# Questions at the Interface of a Helix-Turn-Helix Protein

An aspartate sits in a loop of our target, placing a negative charge just ahead of a leucine-bearing helix. The target is a helix-turn-helix protein from Enhygromyxa salina, and facing it is a 91-residue minibinder.

Target sequence: MVGDRQLATPCNVALVPTRPLHELLAWNVRRLSHVRGIPLPTLAATIGITPARLDAIFTGDFDPDLDLLNKIANALGVGVGDILADTKLN

Starting binder: PSIEELLRRLEEVPDSPKSVAEAMAEVMRRIREEGDEEKAESYAERLADILERKFEAMSAEDLIEFIKLALKEGANEYFINLAINFLVRKQ

This is the structural model for those sequences.
């Protein structure tokens, strides 16, 4: 079957190895921090955690709850869905 | 088990993140093995309908736990995004 590649249903999305949460957060939060001009130490201070705790989130050594995820998103000026989404810019 | 039985099992599991994620993964695996594209699409739509009901019954805290489990197990991006949409709406 040559040339038939136009598919837009749940069954046609390839099962691609997804990243664990801490990797998605590291990519999304660091990227948004850069785009928005908010240094990570400033972000940590705004949400009330140390830069070391923020780094632990990115390395998977600390698992953030929903409240903390919302605080991170709000400090970046986005919604929680934006920091959880797998971006195509990897 | 048949895809029909796996879908029925998914409907019957508790609305907990772990139970739903495990049952969903079994259904998705079997759907990908289905050679008939029209059947596969029909099953995937039924899976989505069931998951919408499960996610509607979950708290925001349950949904973030589901997303964490699904990300770890390599679930289909479509269903991860569906869960994220429900999470956002519950806040």
């Amino acid at each position: 079957m040559v040339g038939d590649r136009q598919l837009a249903t749940p069954c046609n999305v390839a099962l691609v190895p997804t990243r664990p949460l801490h990797e998605l957060l590291a990519w999304n939060v660091r990227r948004l921090s850069h785009v928005r001009g908010i240094p990570l130490p400033t972000l940590a201070a705004t949400i009330g955690i140390t830069p070391a705790r923020l780094d632990a989130i990115f390395t998977g050594d600390f698992d953030p709850d929903l409240d903390l995820l919302n605080k991170i998103a709000n400090a970046l000026g986005v919604g929680v869905g934006d920091i959880l989404a797998d971006t195509k810019l990897n | 088990p048949s895809i029909e039985e796996l879908l029925r099992r998914l409907e019957e599991v508790p609305d907990s993140p772990k139970s739903v994620a495990e049952a969903m993964a079994e259904v998705m695996r079997r759907i990908r093995e289905e050679g008939d594209e029209e059947k596969a699409e029909s099953y995937a739509e039924r899976l989505a309908d069931i998951l919408e009901r499960k996610f509607e019954a979950m708290s925001a805290e349950d949904l973030i736990e589901f997303i964490k489990l699904a990300l770890k197990e390599g679930a289909n991006e479509y269903f991860i995004n569906l869960a994220i949409n429900f999470l956002v709406r519950k806040q």

Every structure and outcome here comes from computed predictions, with no affinity measured. Each trial mutates the template, meaning the best binder so far, and is judged against it.

## Helices 4 and 5 and their surroundings

Does A40R+I64Q+N81L+I84L reduce binding to the target?

Result: Yes, predicted binding falls sharply. The template's I64 rests on target L69 and L84, and its I84 also meets target L84. A polar glutamine may suit these leucines poorly, but the mutant cannot be placed reliably, so the cause stays open.

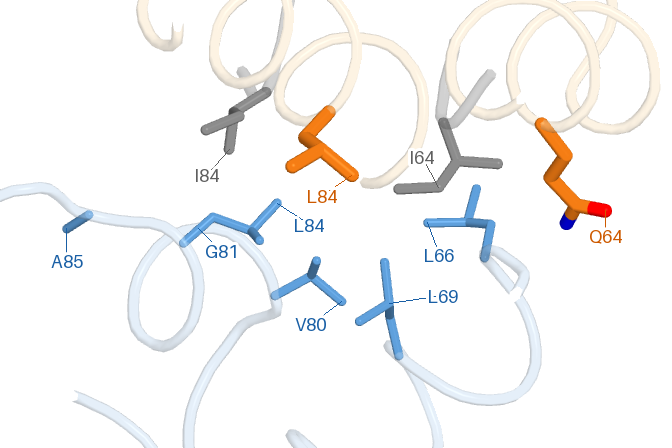
I84L and I64Q near target L66, L69 and L84, with old side chains gray, new ones orange and target residues blue. Only one of the repeated predictions is pictured each time, with dashes for its possible hydrogen bonds; the description keeps to bonds found in a majority of the models.

What does A21K+E45M+K68L+A75I do to affinity?

Result: It greatly reduces predicted affinity. Binder K68 forms a salt bridge with target D63 and a hydrogen bond to the backbone of target P64. Leucine can make neither, a plausible cause, though there is no trustworthy mutant complex to inspect.

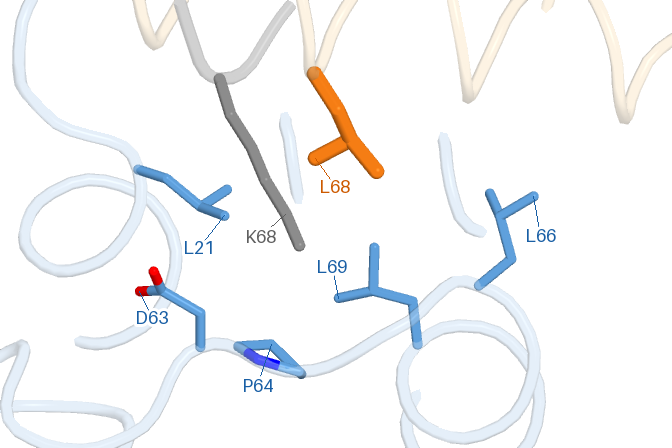
K68L beside target L21, D63 and P64.

What is your best estimate: does R32L+E41L+E61R+L87E strengthen, weaken or preserve binding?

Result: It weakens binding greatly, by this prediction. Binder R32, E41 and L87 originally touch target L15, C11 and L66, respectively. Putting a charge against that last leucine could be costly, but again no dependable arrangement emerges.

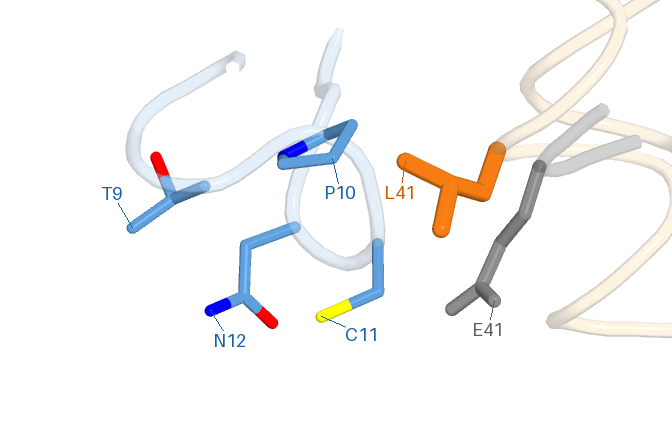
E41L near target P10, C11 and N12.

Does R32I+G35E+E77R+N81Q reduce binding?

Result: No, predicted binding increases, and this becomes the template. Binder position 77 trades a salt bridge with target K88 for one with target D86, and also meets target L89. Position 32 moves from target L15 to A14, binder L87 gains target V80, and positions 35 and 81 make no lasting contact. The new charge pair may help, though no mutation is tested alone.

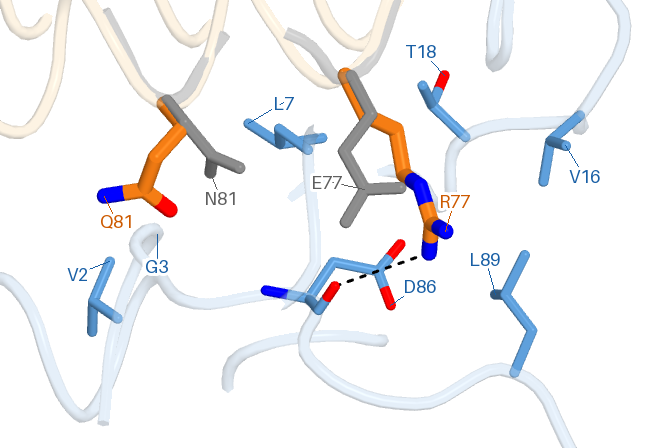
E77R and N81Q with target T18, D86 and L89.

A basic question: what does M28F+E61D+I84M+L87Y do to affinity?

Result: Predicted affinity drops steeply. In the template, I84 lies against target L84, and binder L87 against target L66 and V80. Their replacements remain largely hydrophobic, so shape may matter here, but the mutant's placement is too uncertain to tell.

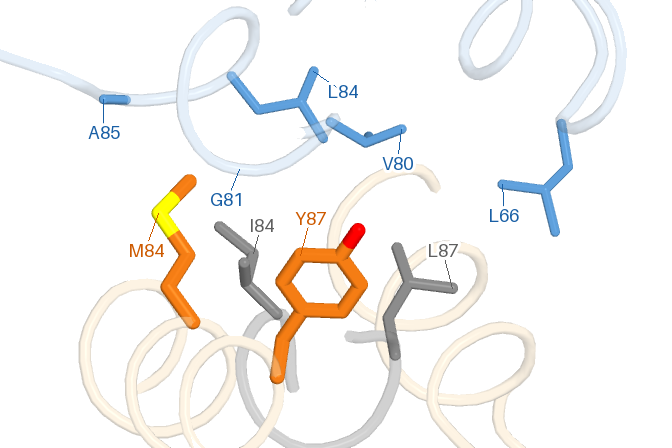
I84M and L87Y facing target L66, V80 and L84.

## The loop between helices 4 and 5

Would you expect L71F+A75Y+F79T+I84E to strengthen, weaken or preserve binding?

Result: It weakens predicted binding severely, leaving no reliable complex. The template's L71 contacts target L21 and L24, and its F79 contacts target P10. Aromatic bulk near target T18 could crowd the loop, while glutamate is a poor partner for target L84.

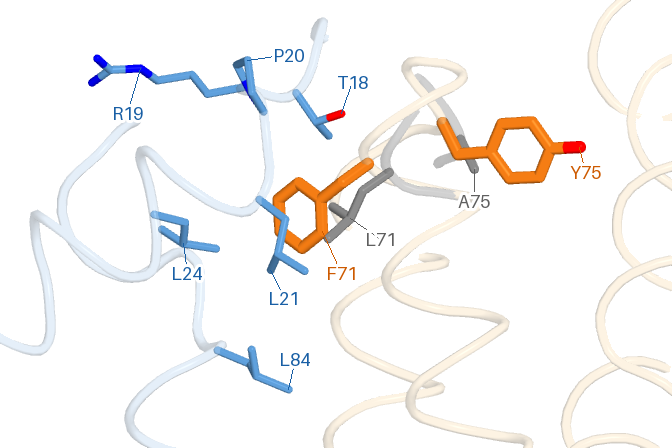
L71F and A75Y near target T18, L21 and L24.

Does S16D+I64Q+K68L+A75G reduce binding?

Result: Yes, by a large predicted margin. The binder shifts, its Q64 hydrogen-bonding to target N70 and its G75 pairing backbones with target T18. However, position 68 loses target D63 and P64, and binder L87 leaves target L66 and V80. The new hydrogen bonds apparently cannot repay those losses.

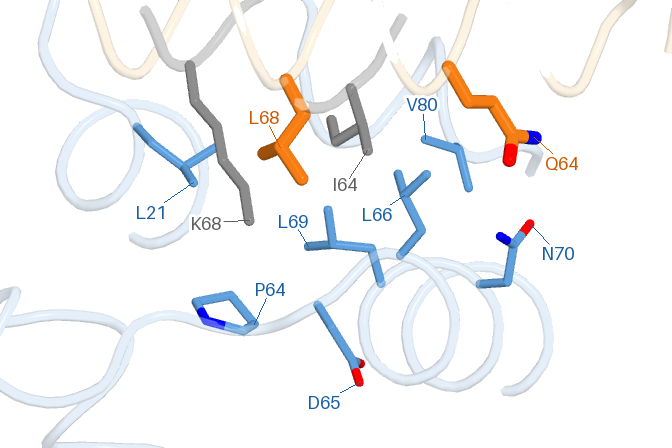
K68L and I64Q among target P64, L66 and N70.

What happens to affinity with I32R+I64L+L71S+N76A?

Result: Predicted affinity rises, giving a new template. The binder resettles around target L15: the restored R32 hydrogen-bonds to its backbone, while binder A76, M28 and I31 gather against it. Binder L64 adds target D65. Covering that leucine may outweigh what positions 71 and 76 surrender, including packing against target L24 and a hydrogen bond to target P10, but the credit belongs to the whole set.

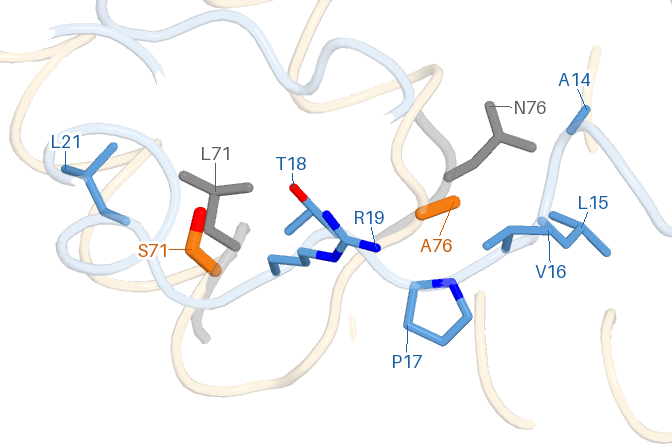
N76A and L71S along target L15, T18 and L21.

By your estimate, does E37Q+E52I+A76E+Y78I strengthen, weaken or preserve binding?

Result: It roughly preserves predicted binding, and the template stays. Binder E76 still touches target L15, although binder M28, I31 and R32 let go. Position 78 keeps target A14 but loses R5 and L7. The contacts do not explain why this costs so little.

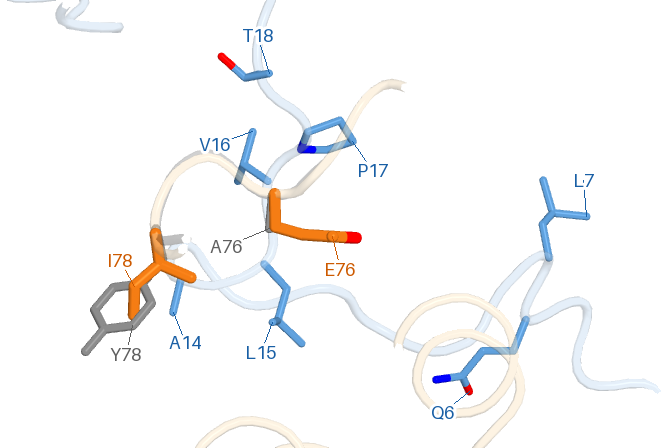
A76E and Y78I near target L7, A14 and L15.

Is binding reduced by E37I+S71Q+G74E+Y78L?

Result: Yes, greatly, in the prediction. The binder moves, its Q71 bonding to the backbone of target L21 and position 78 abandoning target R5, L7 and A14 for P17. Helix 2 releases target L15, but the previous trial tolerates that, so the wider displacement seems a likelier cause.

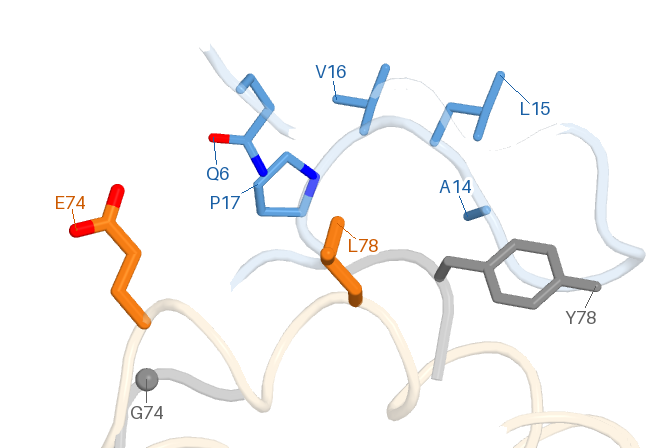
Y78L and G74E near target A14, L15 and P17, with the old binder laid onto the new pose.

What does E61G+K68R+S71H+Q91K do to affinity?

Result: It reduces computed affinity sharply. Binder R68 keeps the bond to target P64 but loses the salt bridge to target D63, despite its positive charge. Position 91 gives up target L66 and N70, and position 61 loosens from target L66. Binder H71 gains hydrogen bonds to target T18 and R19, which apparently cannot compensate.

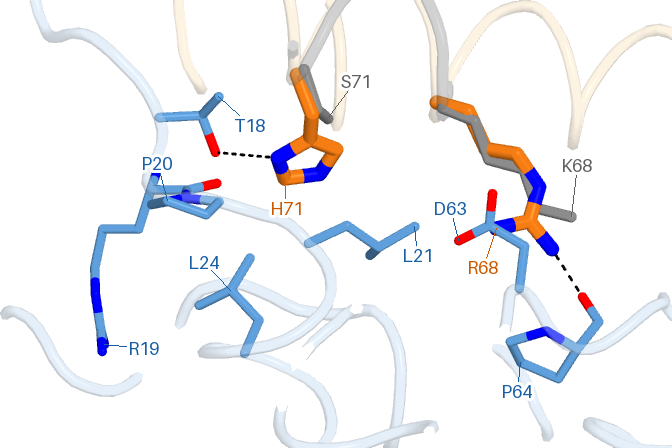
K68R and S71H with target T18, L21, D63 and P64.

## Helix 3 and the neighbouring rim

Would you estimate that E41K+A44Q+E52D+F86D strengthens, weakens or preserves binding?

Result: It preserves binding, by this prediction, and is not carried forward. Binder Q44 gains a hydrogen bond to target N12 and contact with target L15. Positions 41 and 52 lose only glancing contacts, and position 86 stays off the target, which may explain the tolerance.

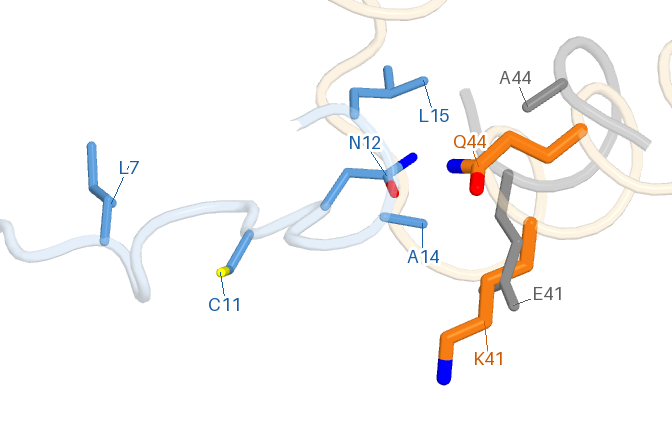
A44Q and E41K beside target C11, N12 and L15.

Does A40L+E45L+A60L+Y78P reduce binding?

Result: Yes, predicted binding falls. Binder L40 and L60 now press against target C11 and L66, respectively, but binder E61 and Q91 lose their packing on that leucine. Positions 45 and 78 both release target R5. Proline, lacking a backbone NH, might also disturb the start of helix 5.

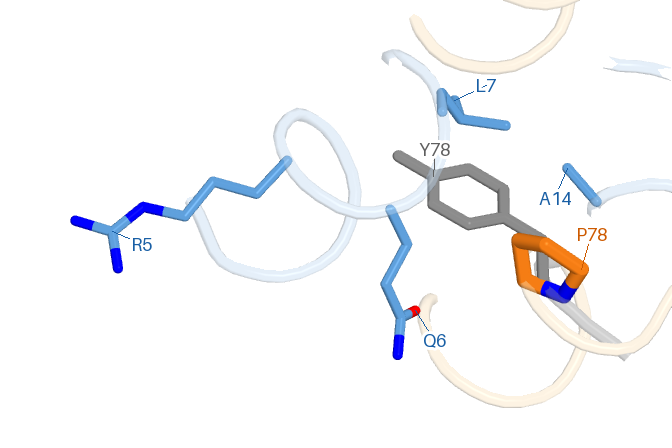
Y78P near target R5, L7 and A14.

How does affinity respond to E37Y+E41D+E45R+L64I?

Result: Predicted affinity is about unchanged, so the template stands. The binder shifts and position 45 loses target R5, while binder D41 settles against target C11. Binder I64 drops target D65 but retains L66 and L69, suggesting that either leucine isomer serves this patch.

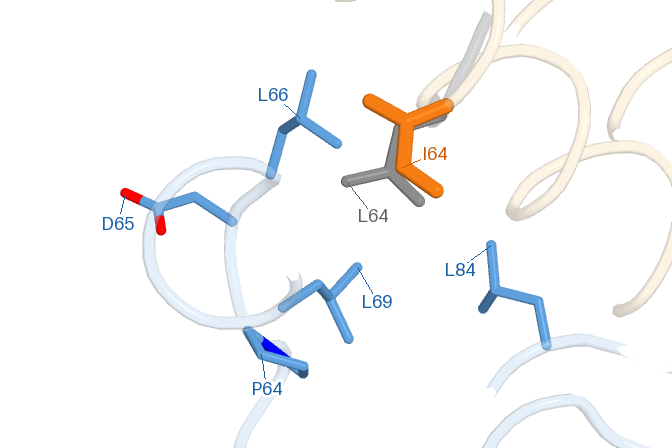
L64I against target D65, L66 and L69.

Your best estimate for M28S+E41R+E45S+A76L: stronger, weaker or preserved binding?

Result: Preserved, as modelled, with no change of template. Position 28 loses target L15 and position 45 only grazes target R5. Meanwhile binder L76 extends from target L15 to V16 and P17, so added hydrophobic contact in the loop may offset the losses.

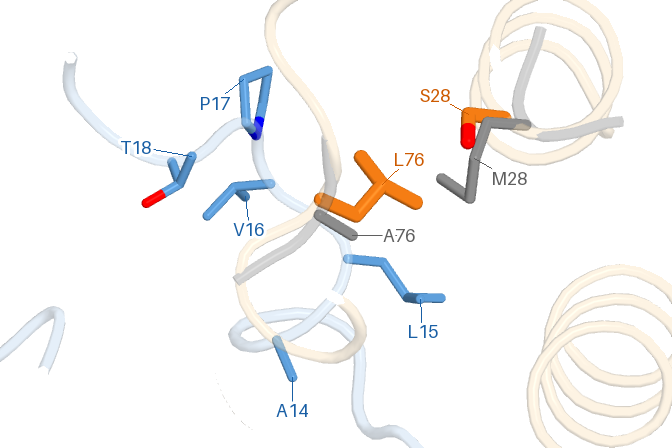
A76L and M28S around target L15, V16 and P17.

## Helices 4 and 5 between the target's aspartates

Does L64V+R77Y+L82M+F86Y reduce binding?

Result: Yes, predicted binding drops heavily. Binder Y77 keeps the backbone bond to target V16 but loses the salt bridge to target D86. The shorter binder V64 still reaches target L66 and L69, while binder L87 slips from target L66 to V80. Either region could be responsible; positions 82 and 86 make no steady contact.

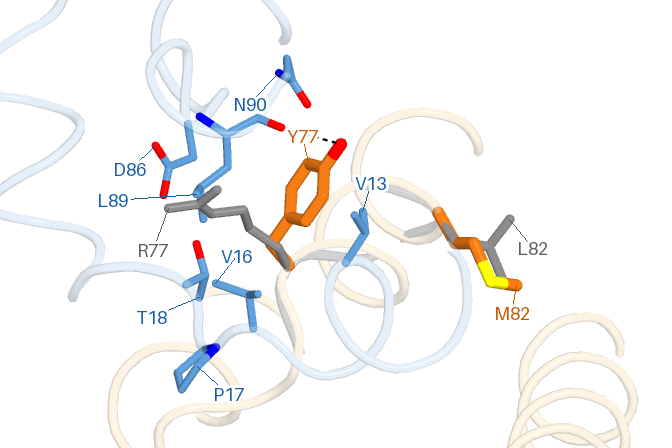
R77Y and L82M with target V16, D86 and L89.

What does M28F+E45Q+A76V+I84F do to affinity?

Result: It lowers predicted affinity greatly. Binder F84 touches target G81 as well as L84, but the binder shifts, and its positions 28, 31, 32 and 76 all leave target L15. The larger side chains may prevent the two regions from fitting at once.

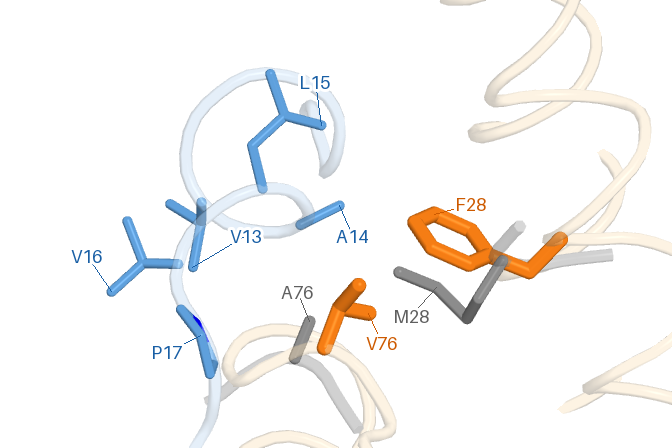
A76V and M28F beside target A14 and L15.

Should E61Q+K68E+L82N+F86I strengthen, weaken or preserve binding?

Result: It weakens binding, by this computed estimate. Position 68 loses its bond to target P64 and now brings a negative charge close to target D63. Repulsion in place of attraction probably outweighs the new contacts of binder I67 and S71 with target L21.

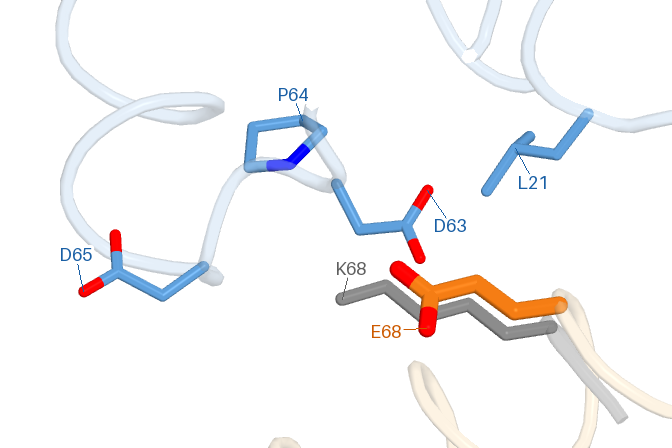
K68E near target L21, D63 and P64.

Does E37N+E41R+E45G+R77H reduce binding?

Result: No, predicted binding holds, and the template is kept. Binder H77 loses target D86 but retains the backbone bond to target V16 and, along with binder Q81, hydrogen-bonds to target N90. The salt bridge therefore seems replaceable, and its loss alone is unlikely to explain the earlier tyrosine result.

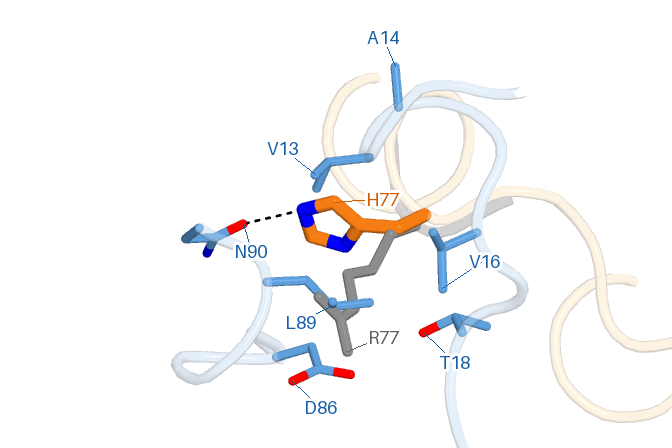
R77H with target V16, D86 and N90.

## The whole interface

The best design comes from the eighth trial and is predicted to bind far better than the start. It carries G35E+I64L+L71S+N76A+E77R+N81Q, with position 32 back at arginine.

Final binder: PSIEELLRRLEEVPDSPKSVAEAMAEVMRRIREEEDEEKAESYAERLADILERKFEAMSAEDLLEFIKLASKEGAARYFIQLAINFLVRKQ

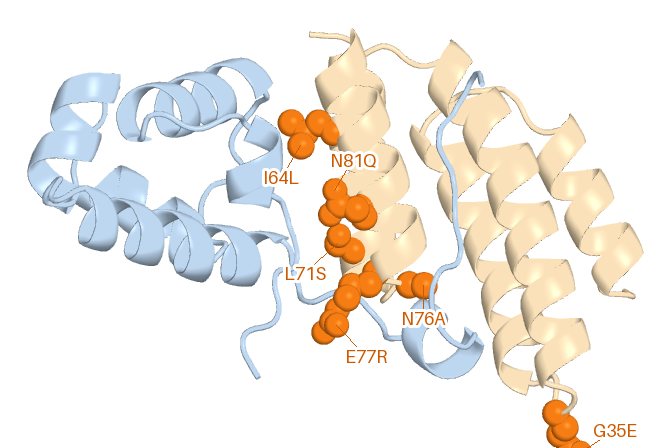
The final complex, with the target pale blue, the binder pale orange and side chains that differ from the start as orange spheres.

So what does this target want? Because mutations arrive in groups, each preference is an inference. The predictions favor lysine at binder position 68, engaging target D63 and the P64 backbone. They favor aliphatic side chains against target L66, L69 and L84: leucine or isoleucine at binder position 64, isoleucine at 84 and leucine at 87, with glutamine at 91 reaching target N70.

Along target A14 to T18, they favor a binder that pairs backbones through positions 75 and 77, with a small serine nearby at 71. Arginine or histidine at 77 can each find a polar partner. Binder A76, M28, I31 and R32 surround target L15, although leucine or glutamate at 76 and serine at 28 are tolerated. Positions 37, 41 and 45 on helix 3 accept varied chemistry.

The predictions disfavor sets that replace binder K68, even with arginine, that alter I84 or L87, or that put glutamine or valine at 64. They also argue against aromatic rings at 28 and 71, and against adding hydrogen bonds at the expense of the contacts around target D63 and L66.